Biochemist: A tryptophan stands out in this site on HisH, a subunit of imidazole glycerol phosphate synthase.

The target sequence is: MTIAVIDYGMGNLHSVAKALEHVTHENVVVTRDARRIRGATRLVLPGQGAIRDCMGELEKTELRGLVEELLAAQEKPLLGICVGQQMLLDHSEENGGIGCLGFLRGEVKKFPADMRDDMDHRLKVPHMGWNLVHQHHDHPLWAGIDQDEHFYFVHSYYVEAADDATVFGTTDYGRVSAHVAVGRDATFAVQFHPEKSSRAGLQLLENFVQWTP

The starting minibinder, of 71 residues, is: NNSRLSPAERERRFRIYQILFDALQEYDMLDADGEIMDRIFDFLFELLDSDLSDEEIAERLKELLEEIKNQ

Predicted structure:
Amino acid sequence: MTIAVIDYGMGNLHSVAKALEHVTHENVVVTRDARRIRGATRLVLPGQGAIRDCMGELEKTELRGLVEELLAAQEKPLLGICVGQQMLLDHSEENGGIGCLGFLRGEVKKFPADMRDDMDHRLKVPHMGWNLVHQHHDHPLWAGIDQDEHFYFVHSYYVEAADDATVFGTTDYGRVSAHVAVGRDATFAVQFHPEKSSRAGLQLLENFVQWTP
Amino acid sequence: NNSRLSPAERERRFRIYQILFDALQEYDMLDADGEIMDRIFDFLFELLDSDLSDEEIAERLKELLEEIKNQ
């Protein structure tokens, strides 16, 4: 049994692999080899930095077609992380607009400039630090995780999914309710970094390695 | 299933991650940037691979956070 972290050149691959190893004895491999990815029982789609660069590297490594095939099949559990969540949507505003994988209906949008909190303090972009995640629907990946637990965020763009049935968690930042956990079928994806979150992050990763959708 | 952690392994790893979160709250560092958070988690991974006690791990984590705060 193998968990493949898809190495298309983007994402904090070391931290993701190490955190997974802390919740399972299953083999965790960081790979761009298509045969190893196809042979894996579970998949992680990471991402970091600009989504244009993530989509470009996915194309350059010739993995885009494989990822699209795996997403269409929905036969293996897949976890998207950070920009890996954003890549699942139709389109992102980043870099003047870029088409994504189109697995989930919706858009990736930039946080508004000059946002303020309820105390009229200026909020920074990127949204950076630990914030609460409000769970919206039951999901196996939420097992053992309390409502409004803290997870670590660092991002300037956020998902707005079109179908509420695909939204499993939100986070408030200024006037924005960002869709920070989305999915359907055998795919679940988060904006936050479970690999750099506390015990709740490990619990989510443990739930993922045990998930049988 | 032999892929699962033993209860003791699991409890220790989850407890250490909670110790880190509690320390981040104590030192008012929940808003740390990505580079600082990466440094902290790389150190945590080293500590998880060690034979140190929970008390020793907590002490080492607080020493690191203090160093970061003083820079």

How do they meet?

Structural biologist: All structures and binding effects here are predicted, and none is an experimental result. That tryptophan, the target's W130, touches binder residues F21, L24, L30 and M37. The binder's first helix also lies against target R199, L202 and Q203, while its second reaches target K196, K18 and H22. Each candidate carries binder mutations and is compared with the parent, the best design so far.

Biochemist: What happens with F21L and M37I?

Structural biologist: The calculation disfavors them. In the first helix, leucine keeps target W130 and S198 but loses H150, perhaps for lack of the ring's reach. Isoleucine retains methionine's contacts with target W130 and Y152. Binder L30 also loses its backbone hydrogen bond to target W130.

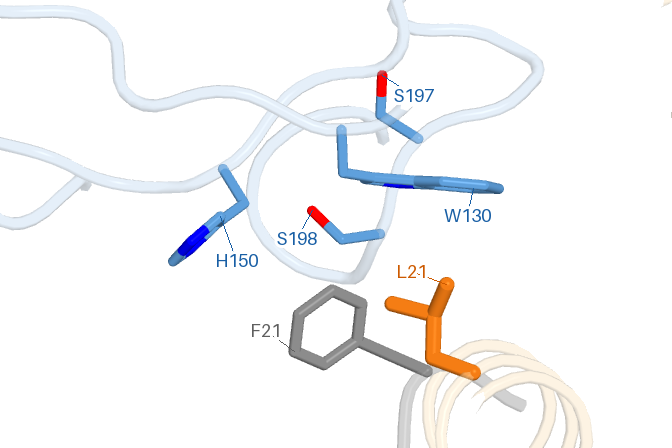
F21L near target W130, H150 and S198, with the old side chain gray, the new one orange and target residues blue. Only one of the repeated predictions is pictured each time, with dashes for its possible hydrogen bonds; the text counts only contacts that most of the models share.

Biochemist: And F14I with L30T?

Structural biologist: That candidate is strongly disfavored, with no reliable placement on the target. In the parent, F14 rests against target R199, L202 and Q203, and loop residue L30 against target W130. Both replacements are smaller and beta-branched, which may spoil that packing.

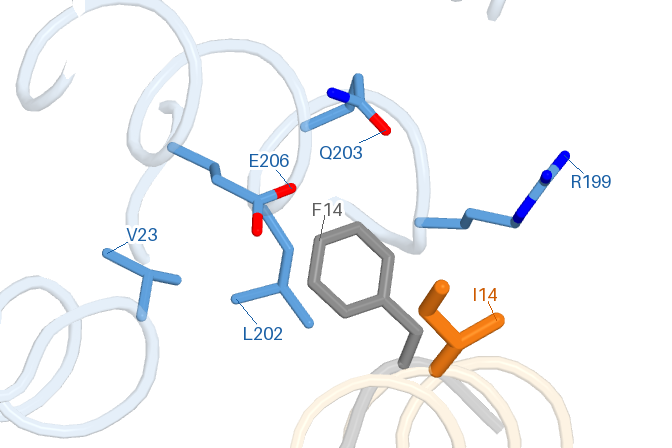
F14I beside target R199, L202 and Q203.

Biochemist: How do F14Y and Y17F fare?

Structural biologist: They are heavily disfavored. One first-helix ring gains a hydroxyl, while the other gives up the hydroxyl available for Y17's hydrogen bond to target H22. The modelled complex is too uncertain to show which matters more.

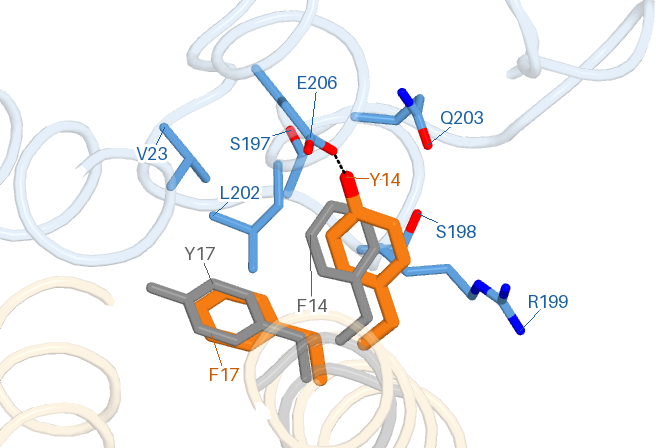
F14Y and Y17F near target S198, R199 and L202.

Biochemist: What about F14Y with F41L?

Structural biologist: The calculation strongly disfavors this too, and finds no dependable arrangement. The parent's F41, in the second helix, lies against target K196 and S197. Leucine may cover them less well, but its effect cannot be separated from that of F14Y.

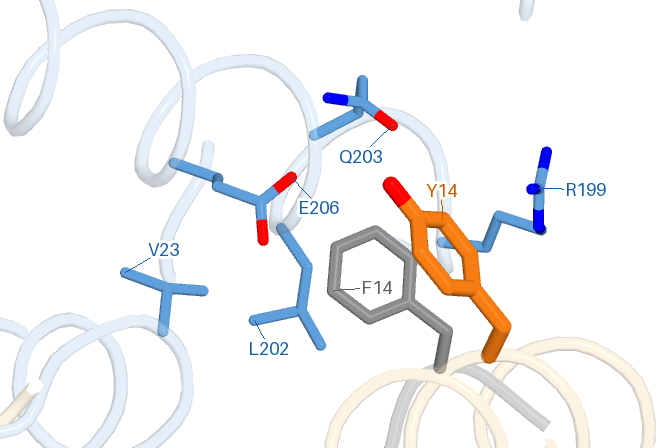
F14Y laid onto the parent's pose, near target R199, L202 and Q203.

Biochemist: And F14L with F45Y?

Structural biologist: They are disfavored by a wide margin. Position 14 loses its ring, while a hydroxyl is added where the parent's second helix meets target S15, K18 and H22. The new contacts cannot be assigned with confidence.

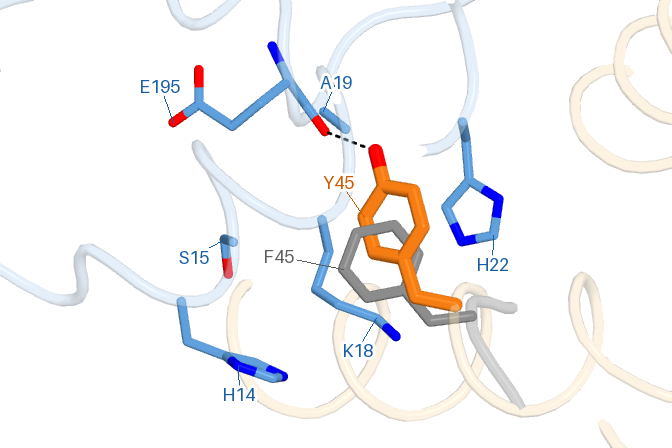
F45Y beside target S15, K18 and H22.

Biochemist: What does F14L do alongside D33E?

Structural biologist: This pair is strongly disfavored. Leucine still touches target R199 and L202 but loses Q203. In the loop, glutamate keeps target M128, but the backbone hydrogen bond to target Y152 disappears. Binder Y17 also loses its bond to target H22, so the cost may be shared.

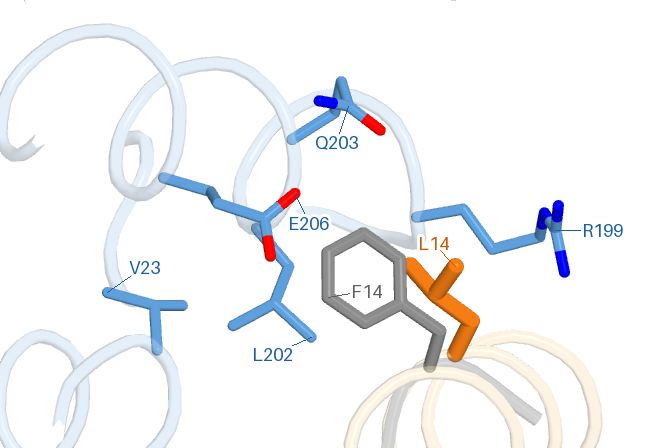
F14L near target R199, L202 and Q203.

Biochemist: How about L5E and D42P?

Structural biologist: The calculation weighs heavily against them, leaving the binding geometry unresolved. L5E puts a charge where leucine, in the N-terminal loop, nestles against target V23, T24 and H25. Binder D42 only grazes the target, but proline could disrupt the second helix.

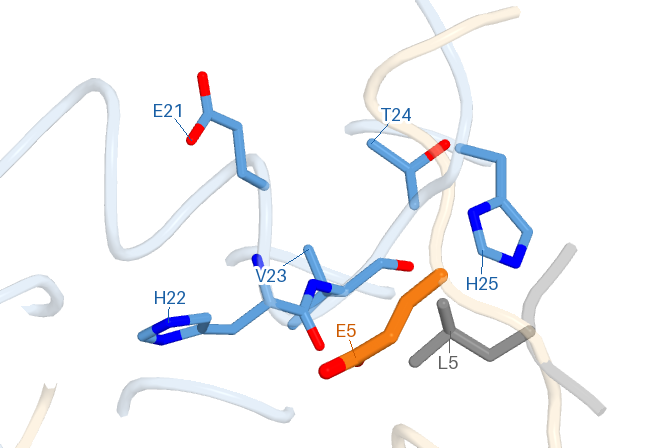
L5E laid onto the parent's pose, beside target V23, T24 and H25.

Biochemist: What comes of E9P with L30Y?

Structural biologist: It is strongly disfavored. Tyrosine preserves the packing and backbone bond with target W130. Proline, in the first helix, loses E9's hydrogen bond to target H25, and binder S3 lets go of target T24, H25 and E26. That suggests trouble near the binder's N-terminus, without clearing L30Y.

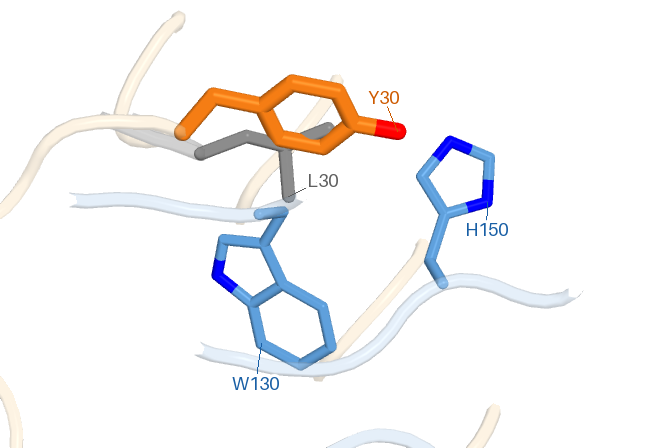
L30Y beside target W130 and H150.

Biochemist: And M37Q with F41I?

Structural biologist: They are sharply disfavored, and no trustworthy complex emerges. Glutamine is more polar than the methionine lying against target W130 and Y152, and isoleucine removes the flat ring beside target K196 and S197. Either could unsettle the second helix's fit.

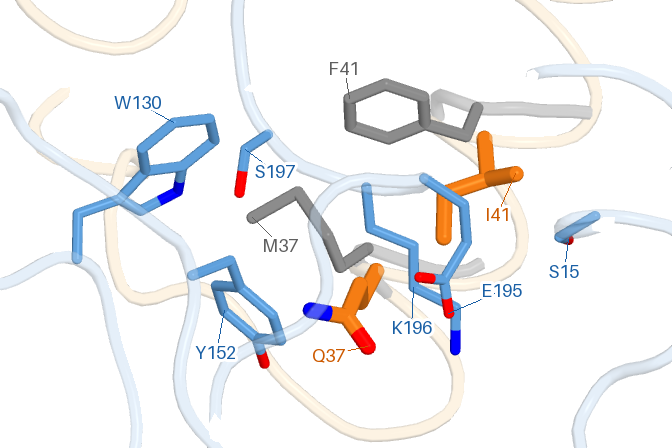
M37Q and F41I laid onto the parent's pose, near target W130, Y152 and K196.

Biochemist: What about F41K and D49Q?

Structural biologist: The calculation strongly disfavors them. The binder's position is uncertain, but lysine would bring positive charge near target K196, and glutamine cannot keep the second helix's salt bridge from D49 to target K18.

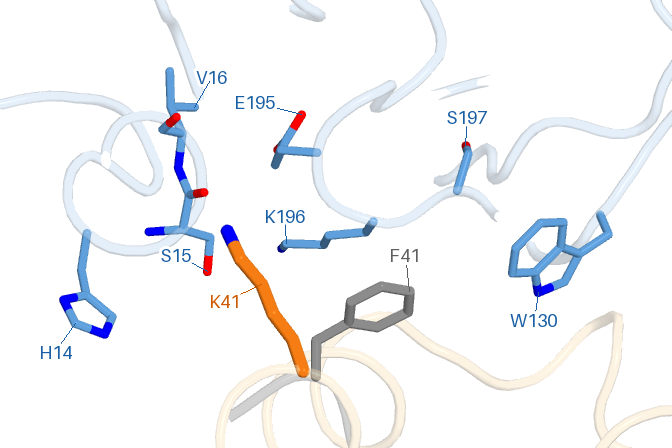
F41K laid onto the parent's pose, near target E195, K196 and S197.

Biochemist: How do L20N and D31A compare?

Structural biologist: They are favored, and this candidate becomes the parent. Position 20, in the first helix, has no stable target contact before or after, and loop position 31 still only brushes target M128 and G129. Elsewhere, binder Y17 and F45 trade contacts with target H22 for R199 and A19 respectively, while binder D49 gains a hydrogen bond to that histidine. These shifts do not clearly explain the gain.

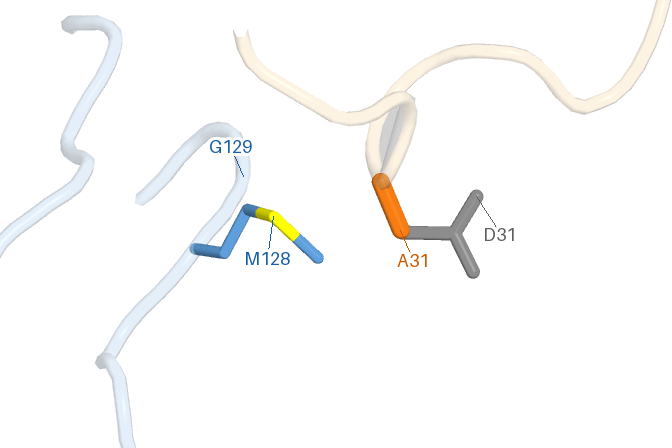
D31A beside target M128 and G129.

Biochemist: On that parent, what do R4V and L5R do?

Structural biologist: They are disfavored. Valine touches target E206 and Q210 but loses the hydrogen bond to Q210. The new arginine keeps leucine's packing and adds bonds to the target backbone at E21, V23 and T24. However, binder E9 loses its bond to target H25, and binder R13 and D49 theirs to target H22, which may outweigh the additions.

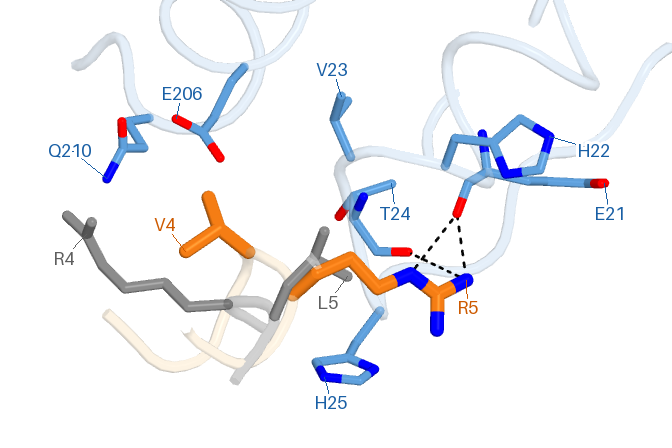
R4V and L5R near target V23, T24, H25 and Q210.

Biochemist: And N2S with E9Y?

Structural biologist: The calculation disfavors them. Position 2 stays at the fringe of target H25, while tyrosine loses E9's hydrogen bond to it. Binder S3 detaches, as in the E9P candidate, suggesting that E9 helps hold the N-terminal loop in place.

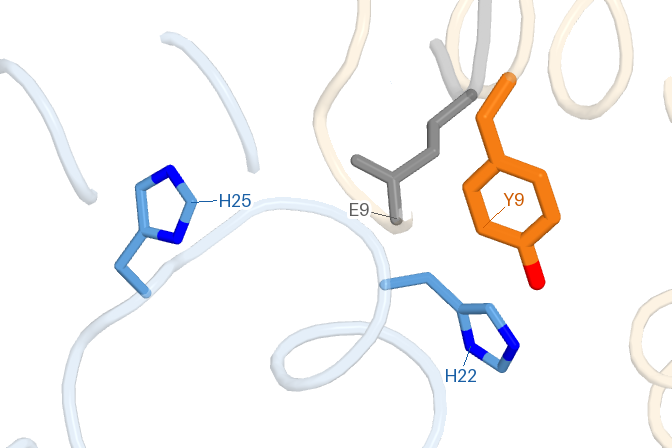
E9Y near target H22 and H25.

Biochemist: What happens with N2P and L30M?

Structural biologist: They are favored, and both carry forward into the new parent. Proline, like asparagine, only skims target H25. Methionine keeps the backbone bond and packing with target W130, and its flexible chain may suit the indole. Binder M37 gains contact with target W130 and binder F45 with target H22, though binder R4 loses target Q210. Neither mutation can be credited alone.

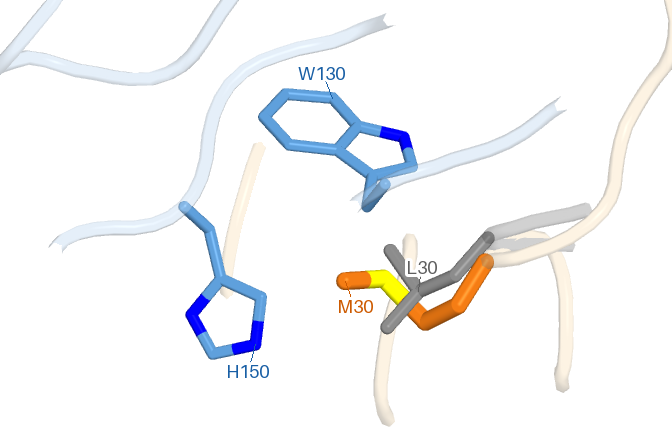
L30M beside target W130 and H150.

Biochemist: How about D33S and D42E?

Structural biologist: The calculation is about neutral, so the parent stays. Serine preserves the contact with target M128 and the bond to target Y152, plausibly because that bond uses the binder's backbone. The longer glutamate gains a hydrogen bond to target H14, with no net benefit for the pair.

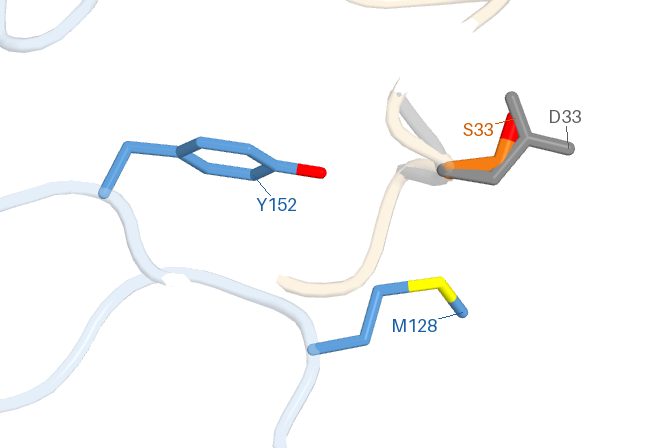
D33S beside target M128 and Y152.

Biochemist: And M29P with F41Y?

Structural biologist: That candidate is disfavored. Tyrosine adds hydrogen bonds to the target backbone at K196 and S197, while proline loses a glancing contact with target W130. Binder M30 and D33 lose their backbone bonds to target W130 and Y152, and binder L24 leaves the tryptophan, so proline may distort the loop.

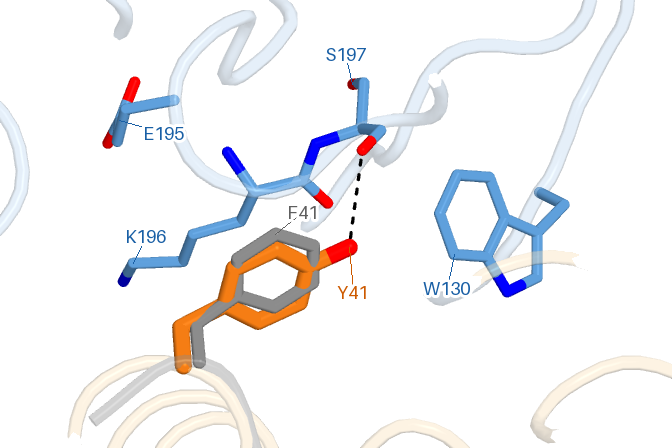
F41Y near target E195, K196 and S197.

Biochemist: What do D42E and R60K give?

Structural biologist: They are neither favored nor disfavored. The parent's D42 lightly touches target H14 and S15, whereas glutamate here makes no lasting contact. Position 60, in the third helix, keeps its charge and stays off the interface.

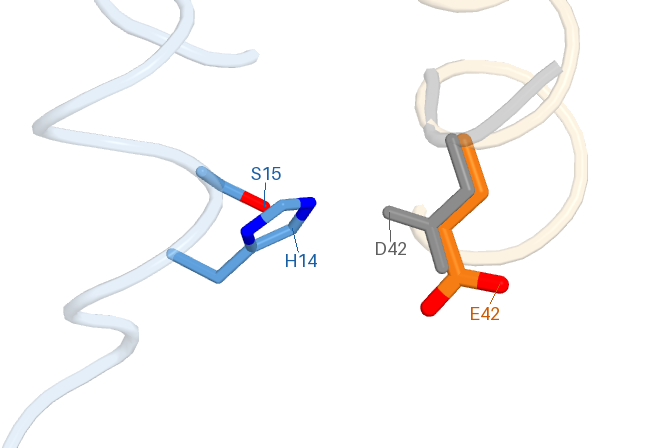
D42E near target H14 and S15.

Biochemist: And D42E with E63A?

Structural biologist: They come out roughly level with the parent, which is retained. Glutamate 42 again finds no steady target partner, and third-helix position 63 has none before or after, which probably explains the indifference.

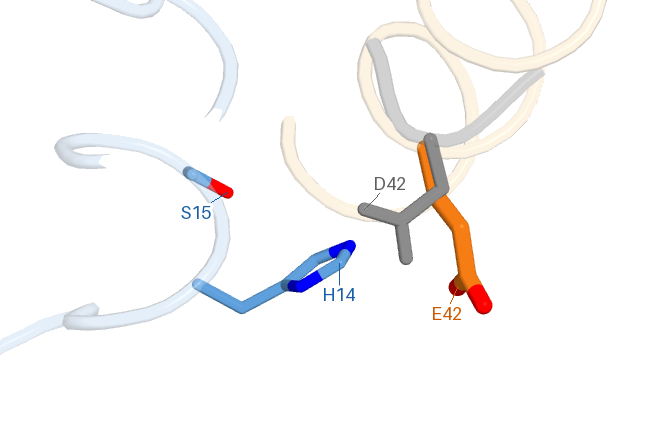
D42E alongside target H14 and S15.

Biochemist: Which design is best overall?

Structural biologist: The one carrying N2P, L20N, L30M and D31A. It is favored over the start, and its interface is confidently predicted.

Its sequence is: NPSRLSPAERERRFRIYQINFDALQEYDMMAADGEIMDRIFDFLFELLDSDLSDEEIAERLKELLEEIKNQ

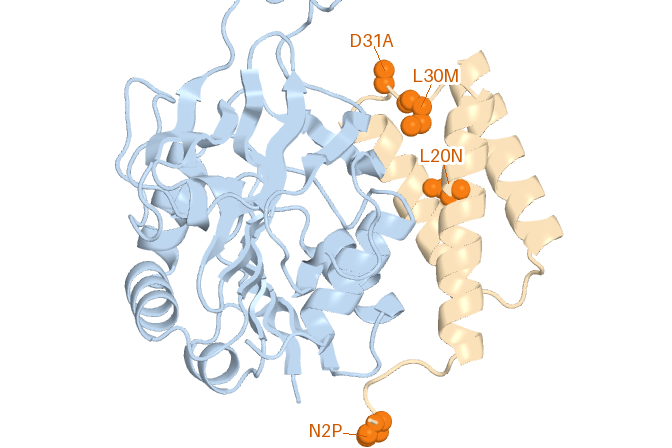
The final complex, with the target pale blue, the binder pale orange and side chains that differ from the start as orange spheres.

Biochemist: So what does this target want from a binder?

Structural biologist: Mutations come in pairs here, so single-position preferences are inferences. The predictions favor surrounding target W130 with hydrophobic side chains, namely binder F21, L24, M30 and M37, and a loop whose backbone bonds to target W130 and Y152. They favor keeping phenylalanine at binder position 14, against target R199, L202 and Q203, and at 41, against target K196 and S197. Every candidate changing either is disfavored. The binder's aromatic Y17 and F45 extend the packing.

Around this core, the favored design holds target H25 with binder S3, L5 and E9, and pairs binder R10, D38 and D49 with the opposite charges of target E206, K196 and K18. The predictions tolerate serine at binder position 33, glutamate at 42 and the third-helix mutations tried. They argue against shrinking the core rings, adding charge at 5 or 41, placing proline at 9, 29 or 42, and gaining new hydrogen bonds at the expense of existing ones.